# Shaping a nanobody against a bacterial endonuclease

The nanobody covers a patch of a bacterial endonuclease made of a β-strand, neighbouring helices and adjoining loops. This surface offers both nonpolar side chains to lean against and backbone groups available for hydrogen bonds. Every structure and every verdict on binding here comes from computation, not experiment.

Target sequence: MNWSVYIILCSDDSLYTGITTDVPRRFTQHANRQGAKYFRGRHPKQLLYVEHNHNRSSASRRESMIKKLSRMEKWQLIQSGATQPASDSEKLPQDGEKNDF

Starting nanobody: EVQLVESGGGVVQPGRSLRLSCAASGFTISEYFMHWVRQAPGKGLEWIGNIDLLGNINYNPSLKSLVTISRDDSTNTLYLQMNSLRAEDTAIYYCAKLKGNGFSRNINRANGYWGKGTLVTVSS

Predicted complex (target, then binder):
């Protein structure tokens, strides 16, 4: 099953990181307070970031790594268009690089 | 292979409306942030807006009253409706997909996959 890592802007301006197999469904669950406990006192405002094409294990590792980032680093990730440096780089077709940690 | 093909451009009179299409292949557009960008003659790229995975749309505030972005998932096609066109709206219009998948207005040739563009000329 294809797993995704995502970041949501919350009503208190916090940034929530999670993983799921279905981003729109999970967002709706959070909005209806049927998802993570984090959304019992706040609601999701905006989907900011998605990384597709993970398995469960790689998504979980990436989620943990993103959660350790500072707020500034998370915004840099969101603004860069999700290009991540590999340890010695993997590139998108043509000219980019992309790898999950 | 990611491919984006814009169409619907042409010569229109000021005050008229025009709808542009962007046919996508090689990926499912509902799984990514999809963008419209334009470039007027001799100018830099100007971000028009995007649509996210939920169908929520974000516009450049300076263009918000003039444009409507929509998406048809069954045909994998992105649309740009433009109203009350002005001579300053003359540009090549592109649809684009960031190589990553984040919310960003800062899209350029290096960080995105682009169509060839469709020319819109607004001439009185």
């Amino acid at each position: 099953m294809n797993w995704s890592v995502y970041i949501i802007l919350c009503s208190d301006d916090s940034l929530y990181t999670g993983i799921t197999t279905d981003v729109p469904r999970r967002f709706t669950q959070h909005a209806n307070r049927q998802g993570a406990k984090y959304f019992r006192g706040r609601h999701p405002k905006q989907l900011l970031y998605v990384e597709h094409n993970h398995n469960r294990s790689s998504a979980s590792r990436r989620e943990s790594m993103i959660k350790k980032l500072s707020r500034m680093e998370k915004w840099q990730l969101i603004q860069s268009g999700a290009t991540q440096p590999a340890s010695d780089s993997e590139k998108l077709p043509q000219d980019g690089e992309k790898n999950d940690f | 292979e990611v491919q984006l093909v814009e169409s619907g451009g042409g010569v229109v009179q000021p005050g008229r409306s025009l709808r542009l299409s962007c046919a996508a292949s090689g990926f499912t557009i509902s799984e990514y942030f999809m963008h419209w960008v334009r470039q007027a003659p001799g100018k830099g790229l100007e971000w028009i807006g995007n649509i996210d995975l939920l169908g929520n749309i974000n516009y450049n505030p300076s263009l918000k009253s003039l444009v409507t972005i929509s998406r048809d998932d069954s045909t994998n096609t992105l649309y740009l409706q433009m109203n009350s066109l002005r001579a300053e709206d003359t540009a090549i219009y592109y649809c684009a997909k960031l190589k990553g998948n984040g919310f960003s207005r800062n899209i350029n040739r290096a960080n995105g996959y682009w169509g060839k563009g469709t020319l819109v000329t607004v001439s009185s």

Residues are numbered sequentially along each chain, not by an antibody scheme. The target strand runs from Q46 to E51 and leads into H52, with helical V23, P24 and F27 nearby, as well as the stretch from I78 to T83. The nanobody's CDR1 loop meets the strand and H52, CDR2 spans the strand and the V23 helix, and CDR3 pairs with the strand's backbone while reaching Q79 and G81.

All mutations are in the nanobody. Each mutant is built on and compared with the template, meaning the best design so far.

## CDR3 and the target strand

G100L ranks worse than the starting template. G100, in CDR3, makes a backbone-to-backbone hydrogen bond with target G81, whereas leucine only grazes S80 and G81 in a shifted pose. Having no side chain, glycine probably allows a close approach that leucine obstructs.

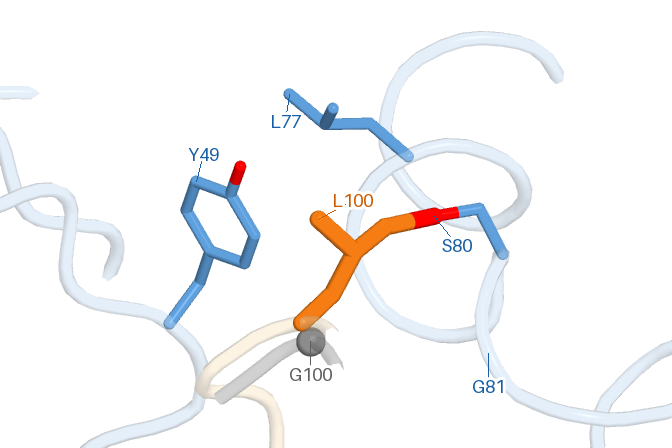
G100L near target Y49, L77, S80 and G81, with the old binder laid onto the new pose, the old side chain gray, the new one orange and target residues blue. The close-ups each come from a single predicted structure, whose polar contacts are dashed; some don't hold up in repeat predictions, and the text doesn't count them.

A110G ranks about the same as the template. Neither alanine nor glycine holds a steady target contact at this CDR3 position, so the lost methyl group seems to matter little, although the pose shifts. The template keeps A110.

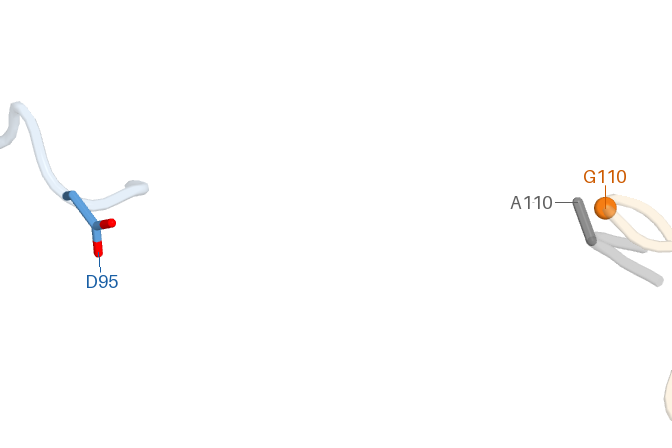
A110G, shown with target D95.

F103N outperforms the template in silico. Both CDR3 residues lie against target L48 and share a backbone hydrogen bond with it, so these contacts do not explain the gain. The pose shifts, and the smaller, polar asparagine may let the loop settle more comfortably along the strand. This mutant becomes the template.

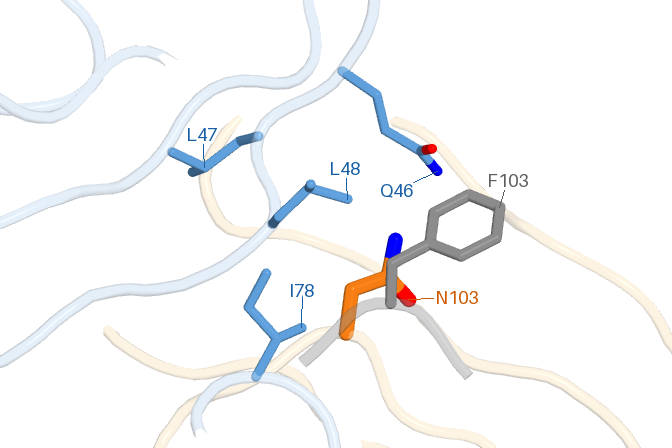
F103N beside target Q46, L47, L48 and I78.

## Around target L47 and L48

F33Y/N58L ranks far worse. In the template, F33 of CDR1 rests on target L47 and L48, and N58 of CDR2 hydrogen-bonds to target Q46. The mutant cannot be placed reliably on the target. Tyrosine may bring a hydroxyl into a nonpolar contact, and leucine's side chain cannot hydrogen-bond, but either mutation could be responsible.

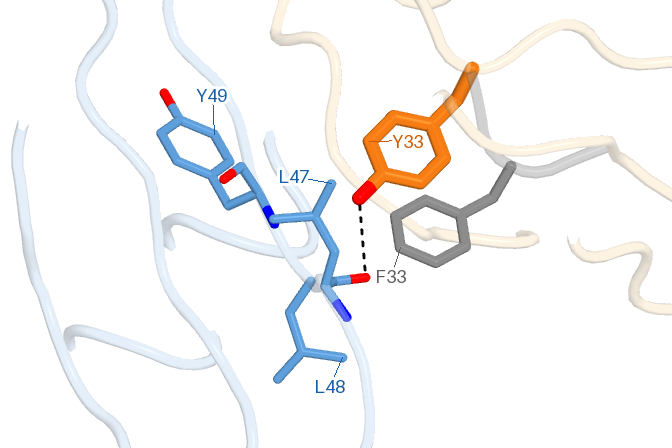
F33Y with target L47, L48 and Y49.

F33N/S104T underperforms in silico by a wide margin. Asparagine removes the ring that covers the target leucines, while threonine adds a branch where S104 of CDR3 touches target Q79 and hydrogen-bonds to its backbone and side chain. No dependable pose emerges. Lost nonpolar contact is a plausible cause, though the two mutations are not separated.

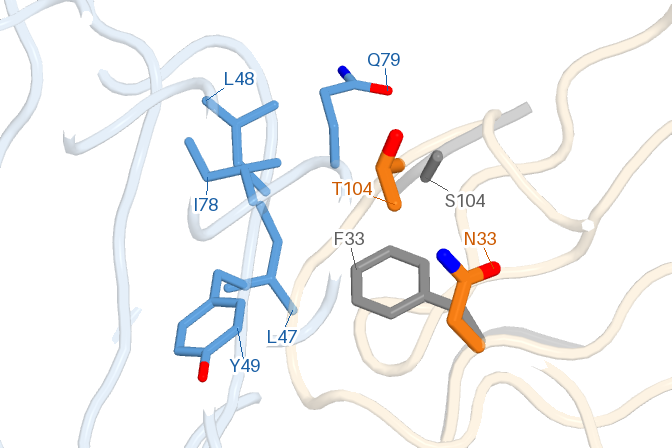
F33N/S104T laid onto the earlier design's pose, with target L47, L48, Y49, I78 and Q79.

## CDR3 near target Q79

With G102M, the design ranks worse. G102 of CDR3 lightly brushes target L48, Y49 and I78, while methionine leans on Q79 in a different pose. A new contact is therefore no guarantee of improvement. Glycine may matter here for the loop shape it permits.

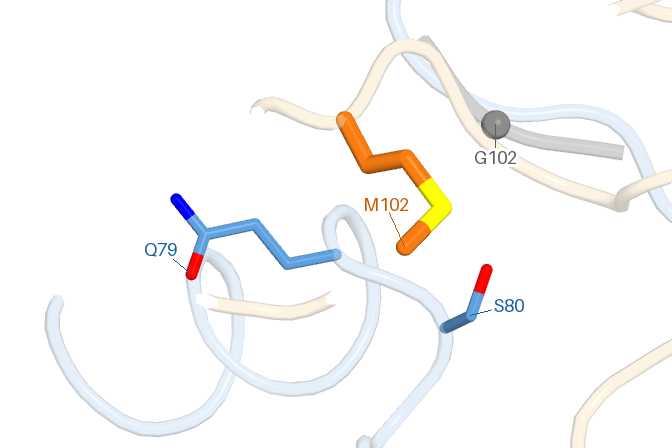
G102M near target Q79 and S80, with the old binder laid onto the new pose.

N101G/G102F underperforms the template in silico. N101 lies against target V50 and pairs with its backbone, but G101 pairs with L48 instead, and F102 reaches Q79. Nanobody N103 loses its hold on L48, and N58 its bond to Q46. The loop appears to slip along the strand, and new contacts from nanobody F33 to Y49 and V50, and from K99 to Y49, do not make up for it.

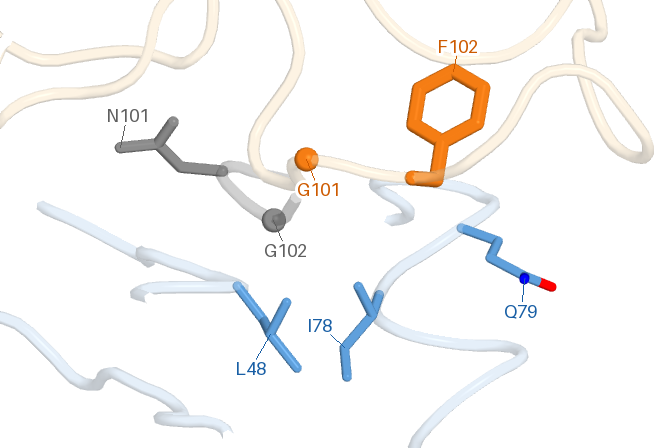
N101G/G102F near target L48, I78 and Q79, with the old binder laid onto the new pose.

## CDR2 and its surroundings

L54W ranks far worse than the template. L54 of CDR2 nestles against P24 and F27 on the target helix, and with tryptophan the nanobody's placement becomes uncertain. The patch is nonpolar, but the large, rigid indole probably needs more room than it offers.

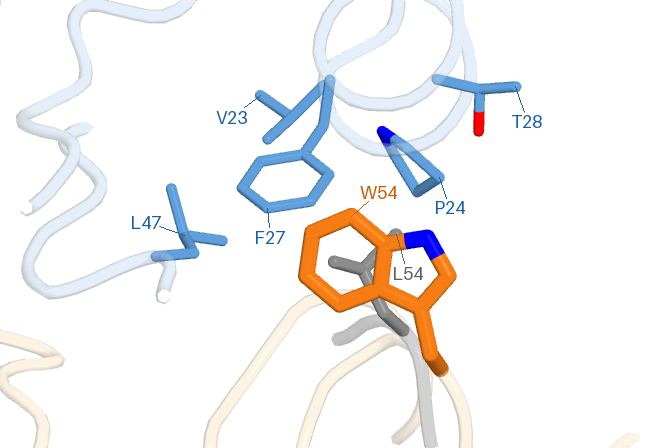
L54W with target V23, P24, F27, T28 and L47.

L54V/L98S ranks better, and both mutations join F103N in the template. The shorter valine keeps contact with target F27, though not with P24 in this model, while position 98 in CDR3 has no steady target contact before or after. As the pose shifts, nanobody F33 trades target L48 for Y49 and V50, and N101 gains Y49. Nanobody E31 stops leaning on H52, and S104 loses its bond to the Q79 backbone. The nanobody may sit better on the strand, but neither mutation can be credited alone.

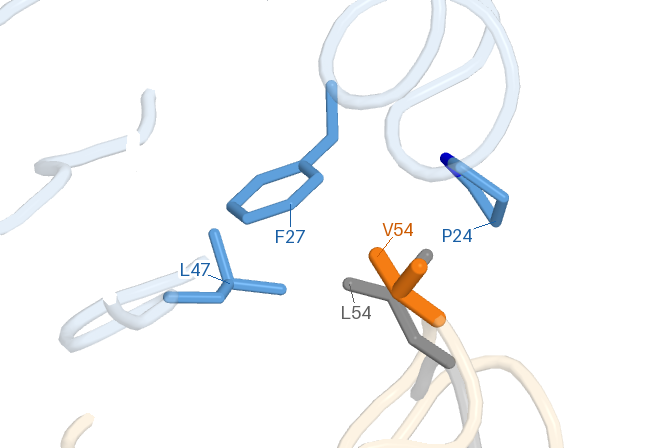
L54V beside target P24, F27 and L47.

Y32T/D52I underperforms the new template heavily in silico. Y32 of CDR1 lies against target H52, while D52 of CDR2, hydrogen-bonded to target Q46 in the starting design, now only skims L47. The mutant yields no trustworthy pose. Losing the aromatic ring could be the cause, as could replacing a charged residue with a branched, nonpolar one.

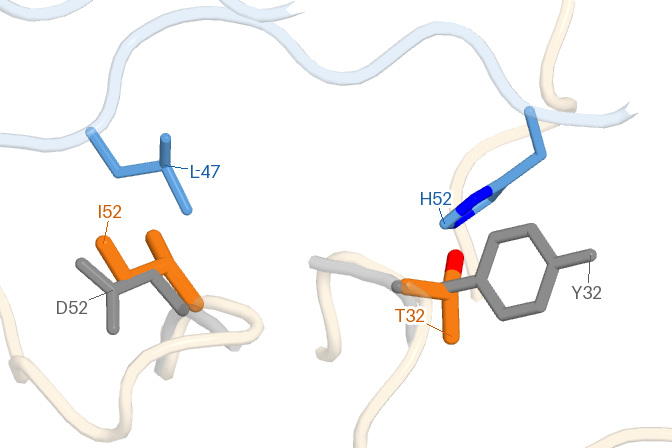
Y32T/D52I laid onto the earlier design's pose, with target L47 and H52.

## From target Y49 to H52

For N101Y, the ranking is worse. N101 of CDR3 now hydrogen-bonds to target Y49, pairs with the V50 backbone and lies along Y49, V50 and E51. In a different pose, tyrosine contacts Q46 and L48 and pairs with the L48 backbone. Its ring probably cannot reproduce the fit of the short amide.

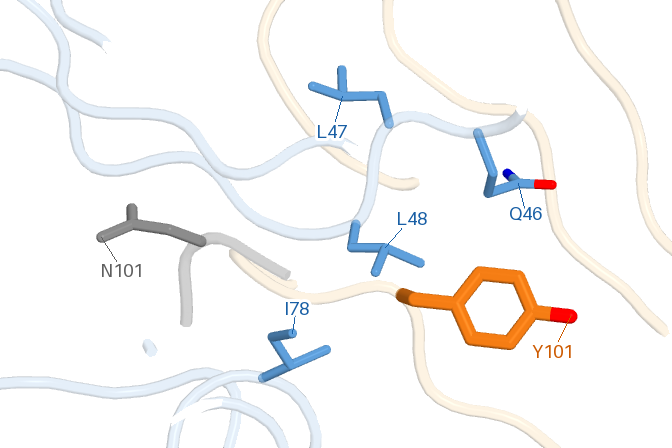
N101Y near target Q46, L47, L48 and I78, with the old binder laid onto the new pose.

E31R outperforms the template in silico and is carried forward. E31 of CDR1 holds target H52 through a backbone hydrogen bond. Arginine keeps that bond, adds further hydrogen bonding to H52 and rests against it as the pose shifts. Its long side chain offers both contact surface and hydrogen-bond donors, which likely explains the gain.

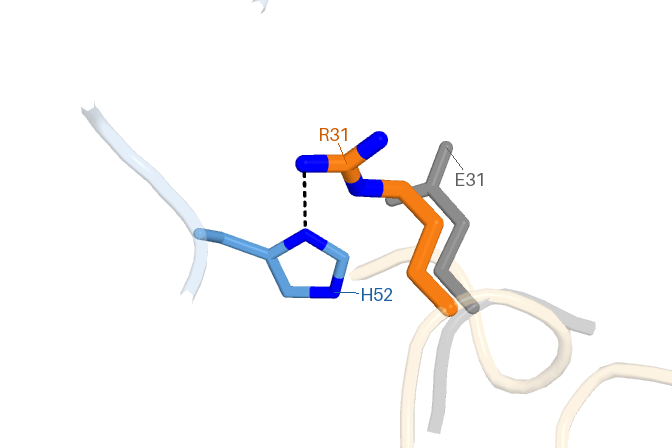
E31R beside target H52.

## Along the strand from L47 to E51

N101L/N103I ranks far worse. In a shifted pose, L101 touches target Y49, E51, A82, T83 and Q84, and I103 still touches L48. However, the hydrogen bonds from N101 to Y49 and V50 are gone, as are those from N103 to the backbone of L47 and L48. Nonpolar contact seems a poor substitute for this polar pairing, although each mutation's share is unknown.

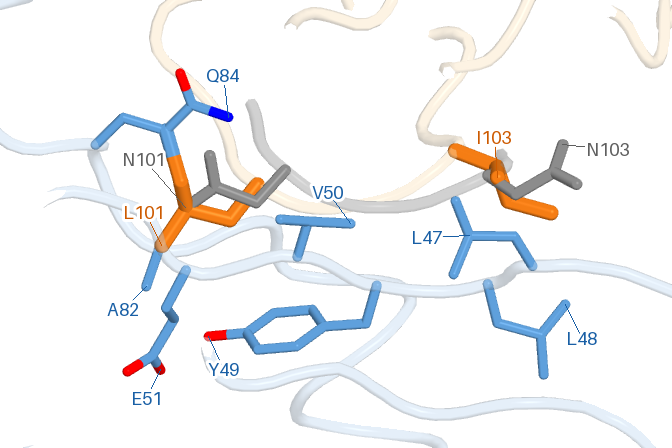
N101L/N103I with target L47 through E51, A82 and Q84.

F33L sharply underperforms in silico. In this template, F33 of CDR1 covers target L47 and V50, and with leucine no reliable placement is found. Because this mutation stands alone, it suggests that being nonpolar is not enough here and that the broad, flat ring matters.

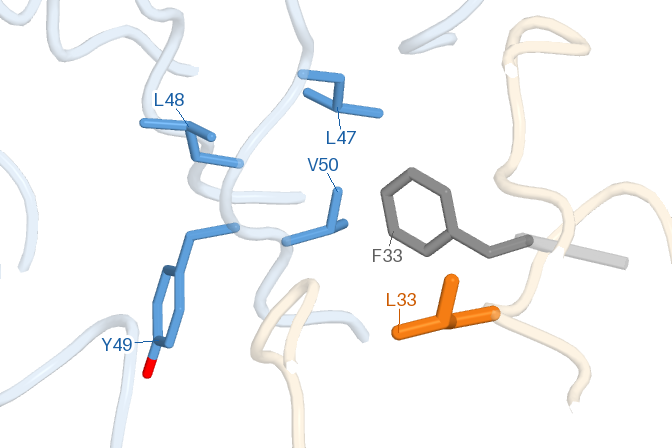
F33L with target L47, L48, Y49 and V50.

With N101G/N103F, the nanobody ranks far worse. G101 pairs with the backbone of target L48 instead of V50, while F103 leaves L47 and L48 and scarcely reaches Q79. Nanobody K99 takes over the V50 pairing and touches Y49, and F33 gains L48. As with N101G/G102F, CDR3 appears to slide out of register, so that different loop residues face the same stretch of strand.

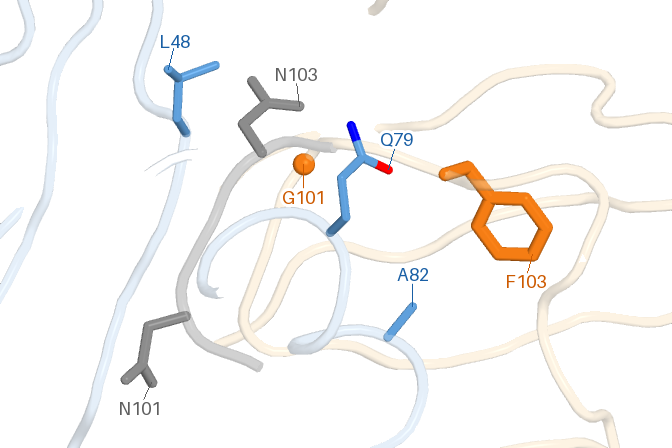
N101G/N103F near target L48, Q79 and A82, with the old binder laid onto the new pose.

N103Y underperforms the template in silico by a large margin. Tyrosine keeps the contact and backbone pairing with target L48 but loses asparagine's hydrogen bond to the L47 backbone. The pose shifts, and nanobody F33 parts from target V50. Together with F103N, this suggests that a compact polar side chain suits the position better than an aromatic one.

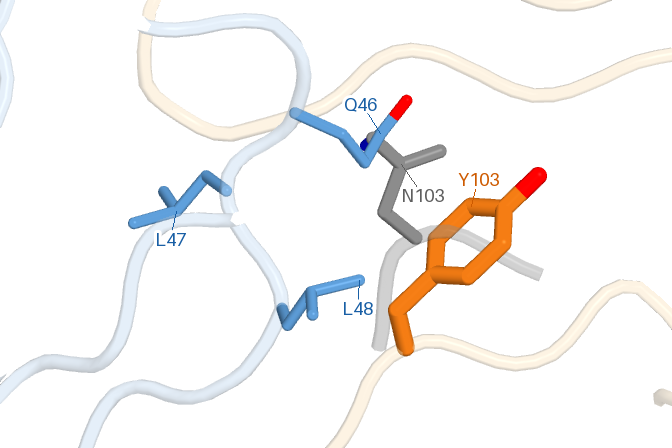
N103Y beside target Q46, L47 and L48.

K99Q/N101L ranks far worse. K99 of CDR3 has only a glancing contact with target T83, whereas Q99 bonds to the backbones of V50 and G81 and rests on G81. Position 101 moves from V50 to L48, which nanobody F33 also picks up, and N103 loses its contacts with L47 and L48. The altered register probably costs more than the new bonds return, though neither mutation is isolated.

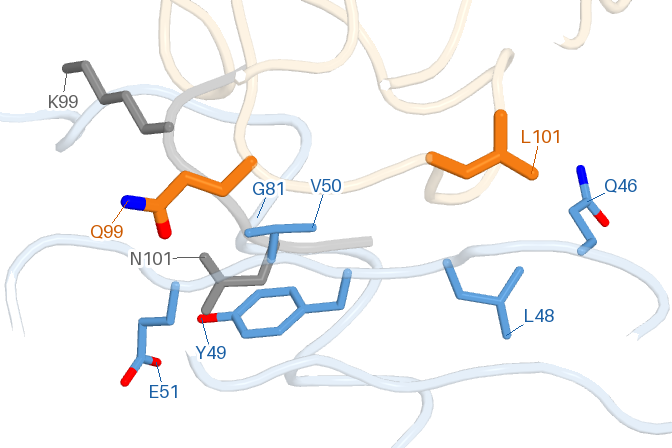
K99Q/N101L near target Q46, L48 through E51 and G81, with the old binder laid onto the new pose.

## The interface as a whole

The best design overall carries E31R/L54V/L98S/F103N. It ranks far better than the starting nanobody, and its interface is predicted with confidence.

Final nanobody: EVQLVESGGGVVQPGRSLRLSCAASGFTISRYFMHWVRQAPGKGLEWIGNIDLVGNINYNPSLKSLVTISRDDSTNTLYLQMNSLRAEDTAIYYCAKSKGNGNSRNINRANGYWGKGTLVTVSS

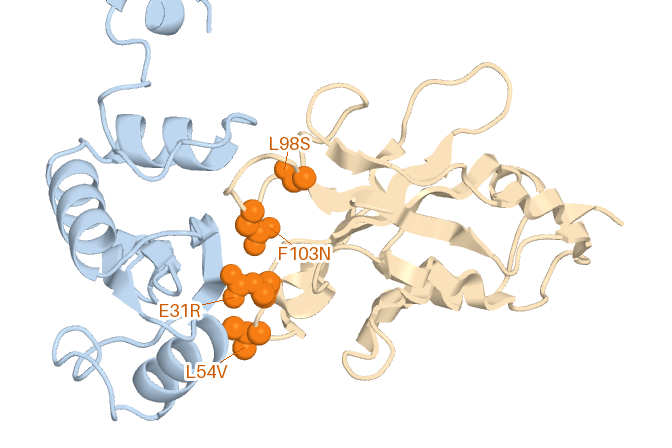
The whole final complex, with the target pale blue, the nanobody pale orange and the side chains that differ from the start as orange spheres.

The predictions favor a CDR3 that follows the target strand in one register, with nanobody N101 paired to target V50 and N103 to L48. These short amides also hydrogen-bond to Y49 and the L47 backbone, respectively. Glycine is preferred at position 100, which bonds to target G81, and at position 102.

In CDR1, the models favor phenylalanine at position 33 over target L47 and V50, and arginine at position 31 against H52, which the ring of Y32 also touches. In CDR2, modest nonpolar side chains cover the helix: L53 meets target V23 as well as L47 and V50, and V54 touches both P24 and F27 in the final model. The polar N58 supplies a hydrogen bond to target Q46.

For better predicted binding, avoid bulky residues at positions 100 through 103, tryptophan at 54 and replacement of F33. Be wary, too, of mutations that gain contacts by giving up the strand's hydrogen bonds or moving them out of register.